Engineer: The target is the DUF4913 domain-containing protein from Nocardioidaceae, and the binder is a 63-residue minibinder.
Target sequence: MDPYGGYEATEESSSGPFQRDDLPGAVNWNLLLADEADYEWHDLDRWVKWLKTSHGLSPSIVPPFYYLHDELVWELSALHTHWLSCYHQTASPSAPIAWRRDFEDTKHRLRDWVAISGTRLDRDRPTRVTFWPGETPVVQPAEITIQDRDGHFEEFVRQDVQRRRRIEASVNSPLVG
Starting binder sequence: SEAQKLFLRAAILFALYKEGEIRGLSKEEIIQILEEIREKIRKELGEDSPMFQAVSEMLEEIQ

Predicted starting complex, target first:
């Protein structure tokens, strides 16, 4: 049996930017090793760009600096893996319909989260934090203007990956075989 | 080794916790994940292993 994999291996690292041979698991961004984080950030960003473009989504739903906001990352990451599952070759014919319904719900939550953050097309502001009586208020960072979104994204990923790589290298270095 | 990967994940999780960089997890969820990792390390390497002891120290510090 000739595995189609001949061509798939040639083009495939993913037989298109969004196809996988197996079903994706949920991504817990707090547990990713350095090389995994490098892959997952780029995979997510590629998909988010496709989603934004293919559906005409405004920055009020998918802002360019979404990766600076945990709530946006978790929503978009979950939507992404859900999409991969629902459009996988093994999915039932009804799975894409369910995804479309869940996408509508996600858009409403994204809009609400973006409103709280105040993030915009050319600048970013931290997500607003509520303080209950008796809590010590934390000073919020100032709004940032960002001129080169893709460059900023690459530097963000580089810093995150390097942090993970340093942690991996520093922890019980003799334990690494 | 699976225990070695799990230990690296625990180290990353704990470092992010100490830096205030955890994404979307409560302290209780962090503790639960570290406990699960520690149990898997125990099953593979035992309680005497340096990795088990290191994760135990992480758990003591976070609590």
């Amino acid at each position: 049996m000739d595995p189609y994999g001949g061509y798939e291996a040639t083009e495939e690292s993913s037989s298109g930017p969004f196809q996988r041979d197996d079903l994706p698991g949920a991504v817990n961004w707090n547990l990713l090793l350095a090389d995994e984080a490098d892959y997952e950030w780029h995979d997510l960003d590629r998909w988010v760009k496709w989603l934004k473009t293919s559906h005409g989504l405004s920055p009020s739903i998918v802002p360019p600096f979404y990766y600076l906001h945990d709530e946006l990352v978790w929503e978009l990451s979950a939507l992404h893996t859900h999409w991969l599952s629902c459009y996988h070759q093994t999915a039932s014919p009804s799975a894409p319909i369910a995804w479309r319904r869940d996408f509508e719900d996600t858009k409403h939550r994204l809009r609400d989260w973006v409103a709280i953050s105040g993030t915009r097309l050319d600048r970013d502001r931290p997500t607003r934090v509520t303080f209950w009586p008796g809590e010590t208020p934390v000073v919020q960072p100032a709004e940032i203007t960002i001129q080169d979104r893709d460059g900023h994204f690459e530097e963000f990923v580089r810093q995150d990956v390097q942090r993970r790589r340093r942690i991996e290298a520093s922890v019980n270095s003799p334990l690494v075989g | 080794s699976e225990a070695q990967k799990l230990f690296l994940r625990a180290a990353i999780l704990f470092a992010l916790y100490k830096e205030g960089e955890i994404r979307g997890l409560s302290k209780e969820e962090i503790i639960q994940i570290l406990e699960e990792i520690r149990e898997k390390i125990r099953k593979e390497l035992g309680e005497d292993s340096p990795m088990f002891q290191a994760v135990s120290e992480m758990l003591e510090e976070i609590q």
All structures here are modelled, and effects on binding are judged in silico from how a model scores the interface; nothing is measured.

Engineer: The first candidate carries one change, L13R, in the binder's helix 1. What does it do?

Analyst: It is expected to hurt badly, so the starting design remains the working design. L13 packs against the target's L31. With R13, the model no longer settles on a dependable placement of the binder, so there are no new contacts to read. A likely reason is that a charged side chain is a poor replacement for a greasy one against a leucine.

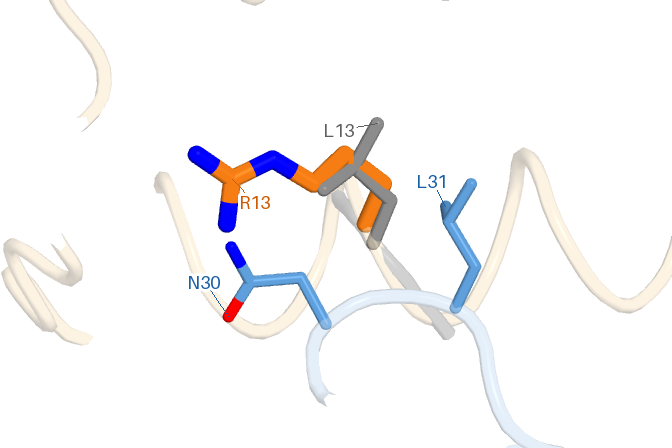
Close-up of L13R, with the old side chain in gray, the new one in orange and the target's N30 and L31 in blue. Throughout, dashed lines are the polar contacts of just the one model drawn; the text counts only contacts that most of the models share.

Engineer: Now two changes together, Q4L and I12V, both in helix 1. How do they fare?

Analyst: The pair is expected to hurt, and it is set aside. Q4 only grazes the target's G177, and L4 only grazes N172, so little changes there. I12 is more involved: it packs on the target's L33, I167 and E168, while V12 merely brushes those residues and a few neighbors. Valine is smaller than isoleucine, which may explain the looser fit, though the pair doesn't show which change costs more.

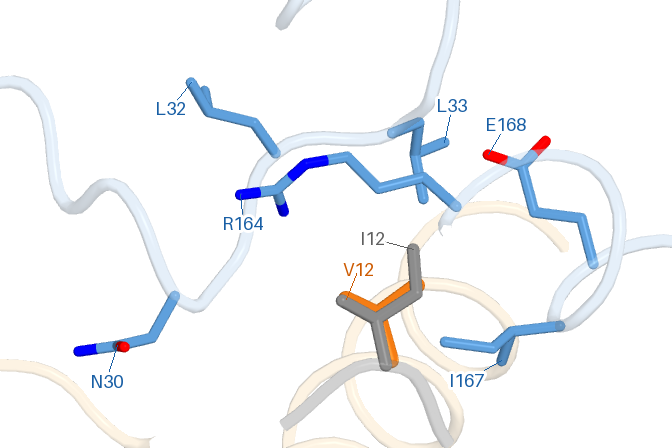
Close-up of I12V, with the target's N30, L32, L33, R164, I167 and E168.

Engineer: What about Q4R, again in helix 1, combined with I22V in the loop that follows it?

Analyst: This candidate is expected to help, and both changes are carried forward. The contacts don't explain why. R4 finds no steady partner on the target, V22 touches N30 more lightly than I22 does, and I12 even loses its packing on E168. The working design now has R4 and V22, with the credit unassigned between them.

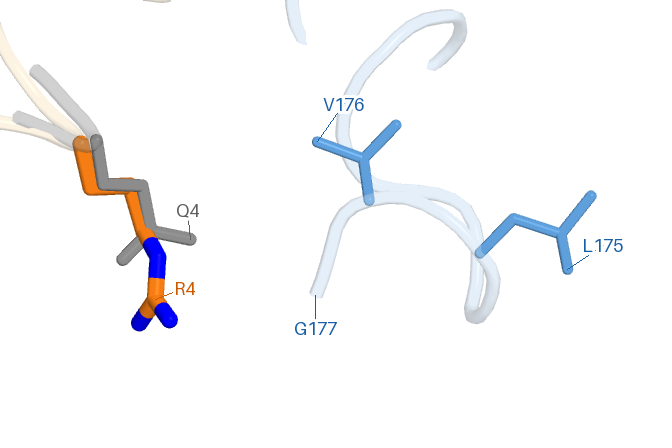
Close-up of Q4R, with the target's L175, V176 and G177.

Engineer: Position 4 changes again, R4K, along with P50E at the start of helix 3. Is there a difference?

Analyst: No real difference is expected, so the working design keeps R4 and P50. Both new residues do gain contacts: K4 hydrogen-bonds to the target's N172, and E50 packs on L175, where neither old residue has a steady contact. Meanwhile R23, in the binder's loop, loses its packing on W41 and its backbone hydrogen bond to W74. The gains and losses may simply offset each other.

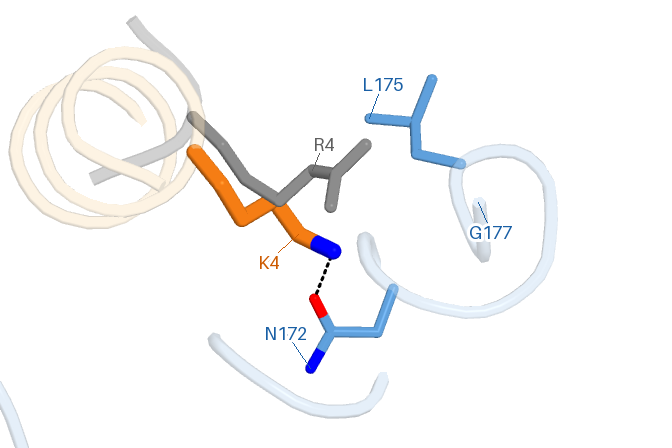
Close-up of R4K, with the target's N172, L175 and G177.

Engineer: Next, R9V in helix 1 and I33L in helix 2. What happens at the interface?

Analyst: Together they are expected to hurt badly, and neither is kept. The side chain of R9 hydrogen-bonds to the backbone of the target's L31, forms a salt bridge with E36, and packs on L31 and L33. V9 keeps only the packing. The binder's K5 picks up a salt bridge with E36, but that doesn't rescue the prediction. In helix 2, I33 packs on the target's L31, and its leucine replacement has no steady contact. Valine can't form the polar contacts arginine makes, which probably matters here, but the I33L change shares the blame.

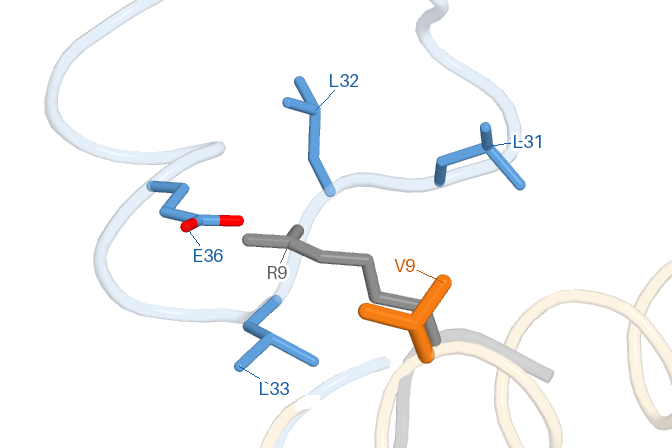
Close-up of R9V, with the target's L31, L32, L33 and E36.

Engineer: G24M is a single change in the loop, beside R23. Does a larger side chain there matter?

Analyst: On its own, it is expected to be neutral, and the working design keeps G24. The glycine only grazes the target's W74, whereas M24 packs on both D70 and W74. Against that, R23 loses its backbone hydrogen bond to W74, and the binder's L25 loses its packing on N30. The new contact may be paid for by its neighbors.

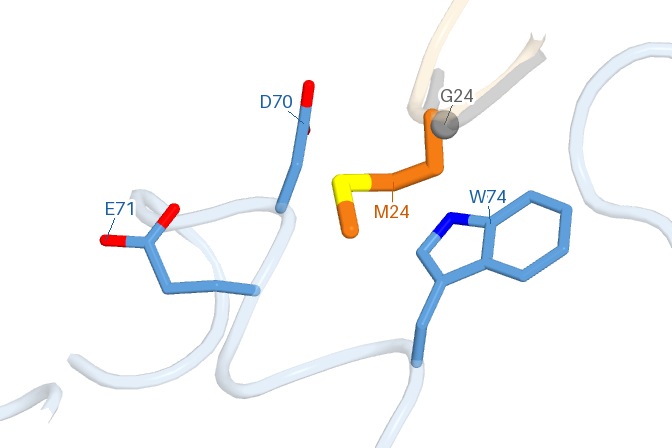
Close-up of G24M, with the target's D70, E71 and W74.

Engineer: Back in helix 1, the candidate has K5W and A15V. What do the larger side chains do?

Analyst: They are expected to hurt, so both are dropped. The contacts give no clear reason. K5 only brushes the target's L33, while W5 packs on it, and position 15 packs on I167 with either alanine or valine. A contact list can look as good or better while the prediction gets worse.

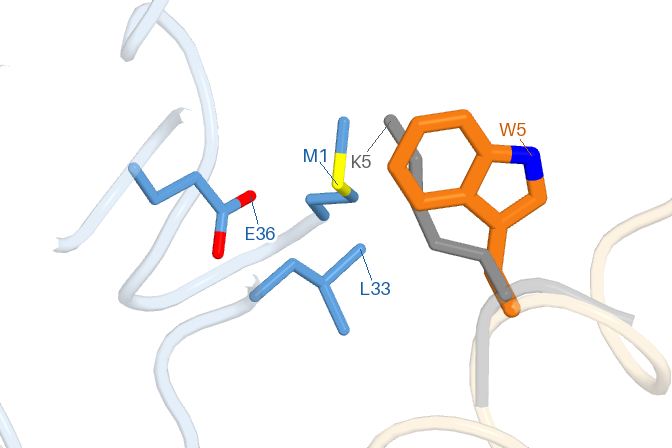
Close-up of K5W, with the target's M1, L33 and E36.

Engineer: Position 5 comes up again as K5R, paired with V55T in helix 3. How does that compare?

Analyst: It is expected to leave binding about where it was, and the working design stays put. R5 forms a salt bridge with the target's E36, as opposite charges can. Position 55 has no steady contact before or after. R23 loses both its packing on W41 and its backbone hydrogen bond to W74, which may cancel the gain.

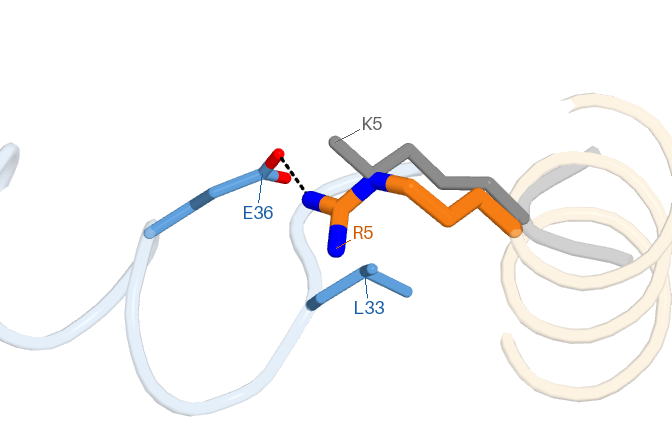
Close-up of K5R, with the target's L33 and E36.

Engineer: Now L16F, near the end of helix 1, joined with G24M in the loop. Does the combination behave differently?

Analyst: This pair is expected to help, and both changes enter the working design. L16 packs on the target's N30; F16 packs on N30, R163 and R164. M24 again packs on D70 and W74. Some loop contacts go, including the packing of R23 on W41 and of L25 on N30. Since G24M alone is predicted neutral, L16F probably contributes, perhaps because the larger aromatic ring covers more of the target. L16F is never tried alone, however, so the two may depend on each other.

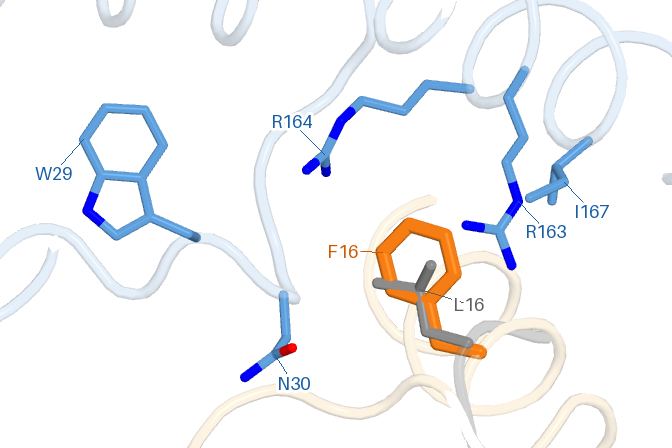
Close-up of L16F, with the target's W29, N30, R163, R164 and I167.

Engineer: R23 has come up repeatedly. What does R23Q do in that loop?

Analyst: It is expected to help, and since it is a single change, the credit is its own. In the working design, R23 packs on the target's D70 and forms a salt bridge with it. Q23 gives up the salt bridge but hydrogen-bonds to both D70 and W74, packs on both, and makes a backbone hydrogen bond to N30. An uncharged polar side chain seems to suit this mixed spot, with an acid beside an aromatic residue. Q23 is carried forward.

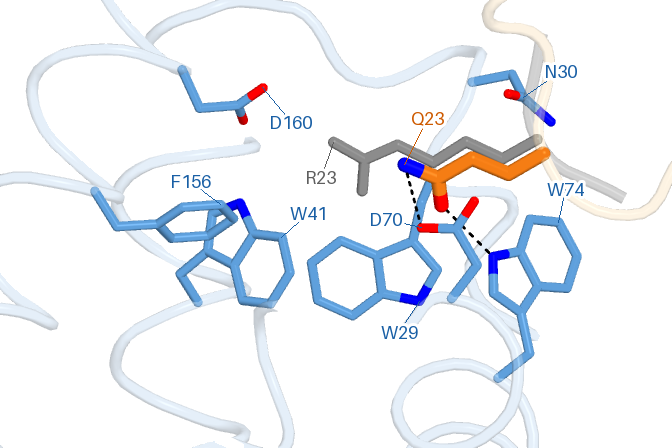
Close-up of R23Q, with the target's W29, N30, W41, D70, W74, F156 and D160.

Engineer: In helix 1, L8F puts an aromatic ring where a leucine sits. What follows?

Analyst: Little is expected to change, so L8 stays. The leucine packs on the target's E168, and F8 adds V171 and N172 to that. The wider contact brings no predicted gain, and the contacts don't say why.

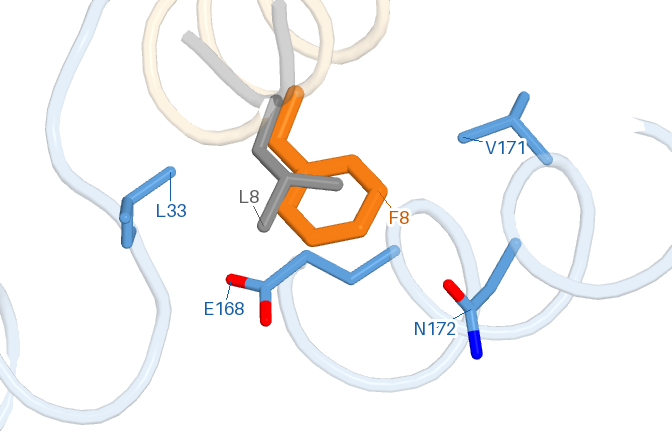
Close-up of L8F, with the target's L33, E168, V171 and N172.

Engineer: The following candidate combines F7A in helix 1 with Q23D in the loop. What is the effect?

Analyst: The pair is expected to hurt badly, and the working design is unchanged. F7 packs on the target's V171, while A7 only grazes L175. D23 keeps the backbone hydrogen bond to N30 but loses the hydrogen bonds to D70 and W74, and its negative charge sits close to the acids D70 and E71. Lost greasy surface and like-charge repulsion are both plausible reasons, and this pair can't separate them.

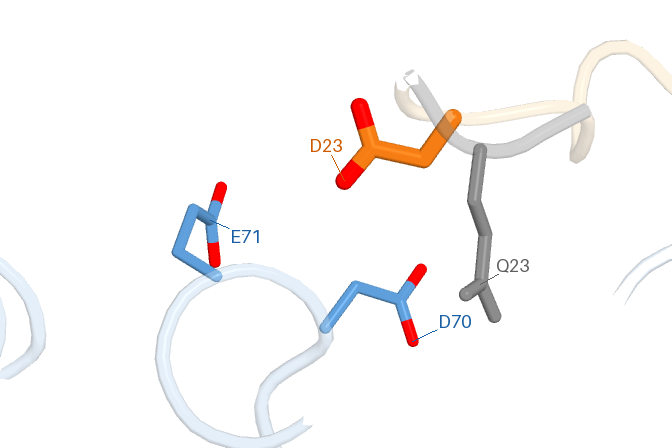
Close-up of Q23D, with the old binder laid onto the new pose and the target's D70 and E71 shown.

Engineer: What if R4Q is combined with M24G, which returns that loop position to glycine?

Analyst: That is expected to hurt, so R4 and M24 both stay. In the working design, R4 now hydrogen-bonds to the target's N172, and Q4 only brushes it. M24 packs on D70, E71 and W74, and G24 has no steady contact at all. Glycine has no side chain to cover that surface, a likely part of the loss, but the R4Q change may add to it.

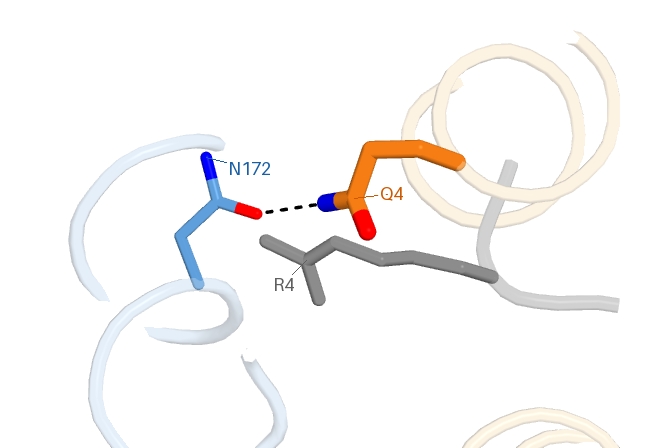
Close-up of R4Q, with the target's N172.

Engineer: R4E and E19R reverse the charge at two helix 1 positions. How does the target respond?

Analyst: Hardly at all: the candidate is expected to match the working design, which is kept. E4 loses the hydrogen bond to the target's N172. E19 only grazes R163, while R19 packs on I167. One contact goes and another arrives, which may be why the prediction holds level.

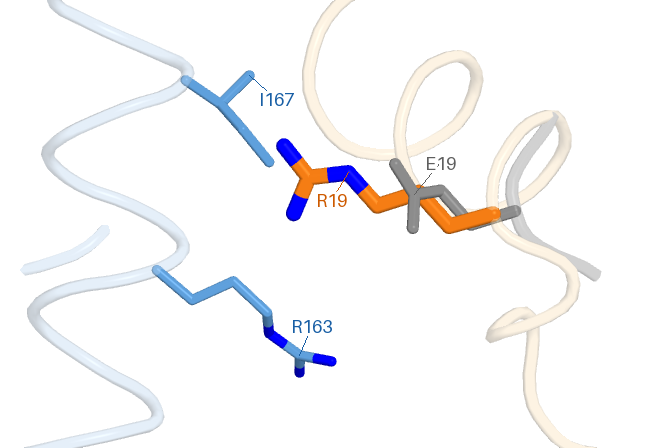
Close-up of E19R, with the target's R163 and I167.

Engineer: Position 8 returns with L8K, a charged residue this time. Is it tolerated?

Analyst: It appears so; no real change is expected, and L8 is retained. K8 still packs on the target's E168 and adds a hydrogen bond to N172. The binder's P50 also packs on L175. As with L8F, extra contacts here don't improve the prediction.

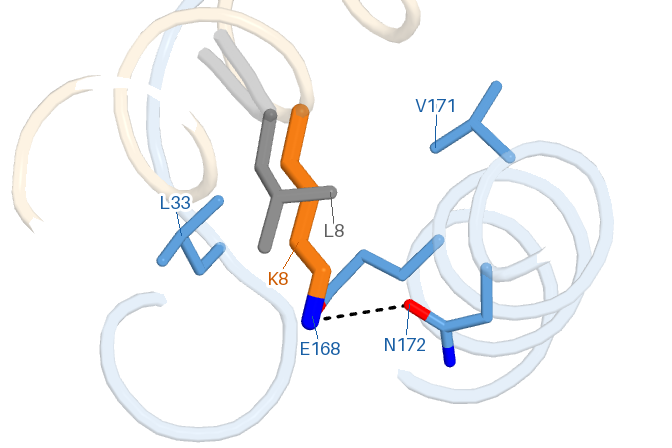
Close-up of L8K, with the target's L33, E168, V171 and N172.

Engineer: Then come A11L and I12W, neighbors in helix 1. What do they do to the packing?

Analyst: They are expected to hurt badly, and neither is adopted. L11 still packs on the target's V171, as A11 does. W12 keeps I167 but trades L33 for R163 and R164. Around them, A15 loses its packing on I167, and Q23 loses its hydrogen bond to D70. The added bulk may be disturbing a close fit, though the two changes can't be told apart.

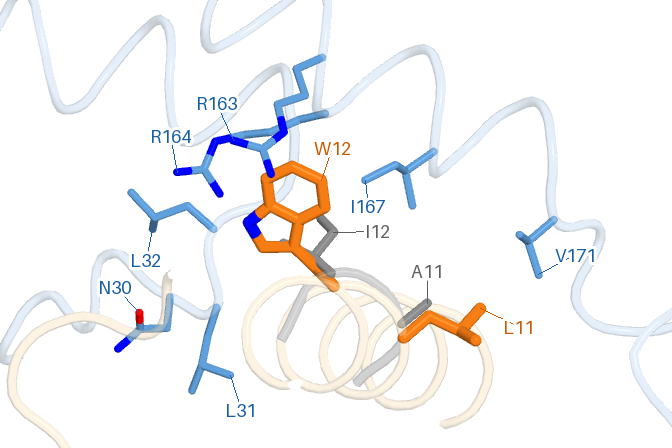
Close-up of I12W and A11L, with the target's N30, L31, L32, R163, R164, I167 and V171.

Engineer: What about E21K in the loop with P50K in helix 3?

Analyst: No meaningful shift is expected, and the working design stands. E21 forms a salt bridge with the target's R163, and K21 instead puts a like charge near it. P50 packs on V176, while K50 only skims nearby residues. Q23 also loses its hydrogen bond to D70. These look like losses, yet the prediction barely moves, and the contacts don't explain that.

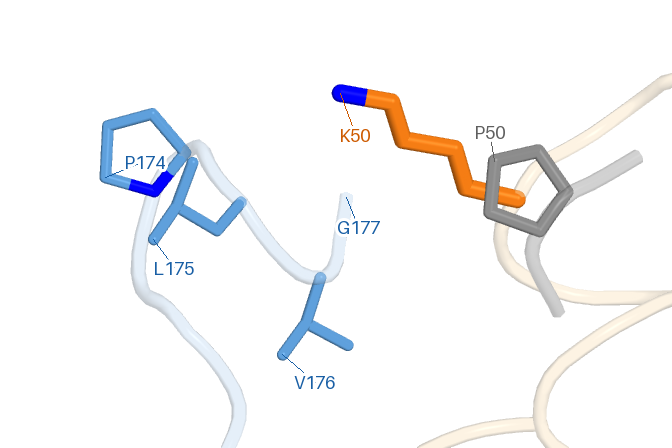
Close-up of P50K, with the target's P174, L175, V176 and G177.

Engineer: And E19N with P50Y?

Analyst: Again, binding is expected to stay about the same, so E19 and P50 remain. E19 only grazes the target's R163, and N19 has no steady contact. P50's packing on V176 disappears with Y50. Both contacts seem dispensable in the predictions.

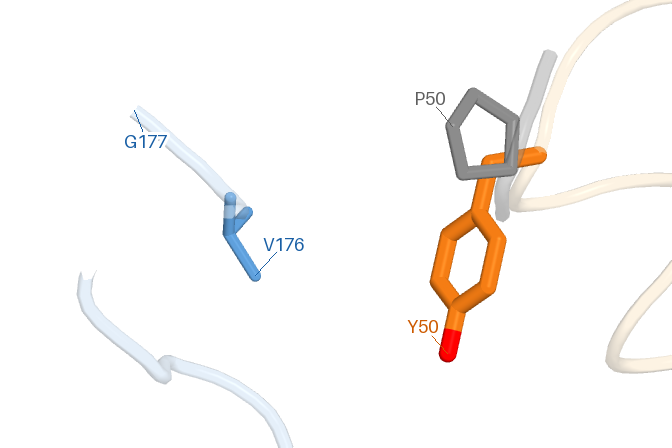
Close-up of P50Y, with the target's V176 and G177.

Engineer: Which design comes out best overall?

Analyst: The working design with Q4R, L16F, I22V, R23Q and G24M, which is expected to bind far better than the start.
Final binder sequence: SEARKLFLRAAILFAFYKEGEVQMLSKEEIIQILEEIREKIRKELGEDSPMFQAVSEMLEEIQ

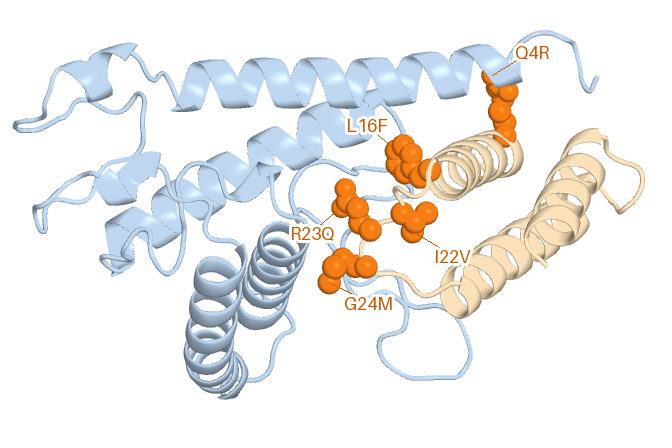
The whole final complex, with the target in pale blue, the binder in pale orange and the side chains that differ from the start as orange spheres.

Engineer: So what does this target want from a binder?

Analyst: The predictions favor a greasy face on helix 1 with a few well-placed polar contacts. Position 13 should be hydrophobic against the target's L31; arginine there is the clearest thing to avoid. Position 12 favors isoleucine, since valine and tryptophan both appear in losing pairs. Phenylalanine at 7 and small alanines at 11 and 15 also look worth keeping, as does isoleucine at 33, though their replacements were only tried in pairs.

Position 9 favors arginine, which reaches both E36 and the backbone of L31, with the same caution about pairing. Position 23 favors glutamine: it is predicted to beat arginine outright, and aspartate, beside D70 and E71, appears in a badly losing pair. Phenylalanine at 16 and methionine at 24 work well together, covering N30, R163 and R164 on one side and D70, E71 and W74 on the other.

Elsewhere there is more freedom. Position 8 accepts leucine, phenylalanine or lysine, and changes at 19, 21 and 50 make little predicted difference. Position 5 tolerates lysine or arginine, but tryptophan comes with a loss. At position 4, arginine arrives with a gain and lysine or glutamate holds level, while leucine and glutamine occur only in losing pairs. Above all, more contacts don't guarantee a better prediction, so a new one should be weighed against what its neighbors give up.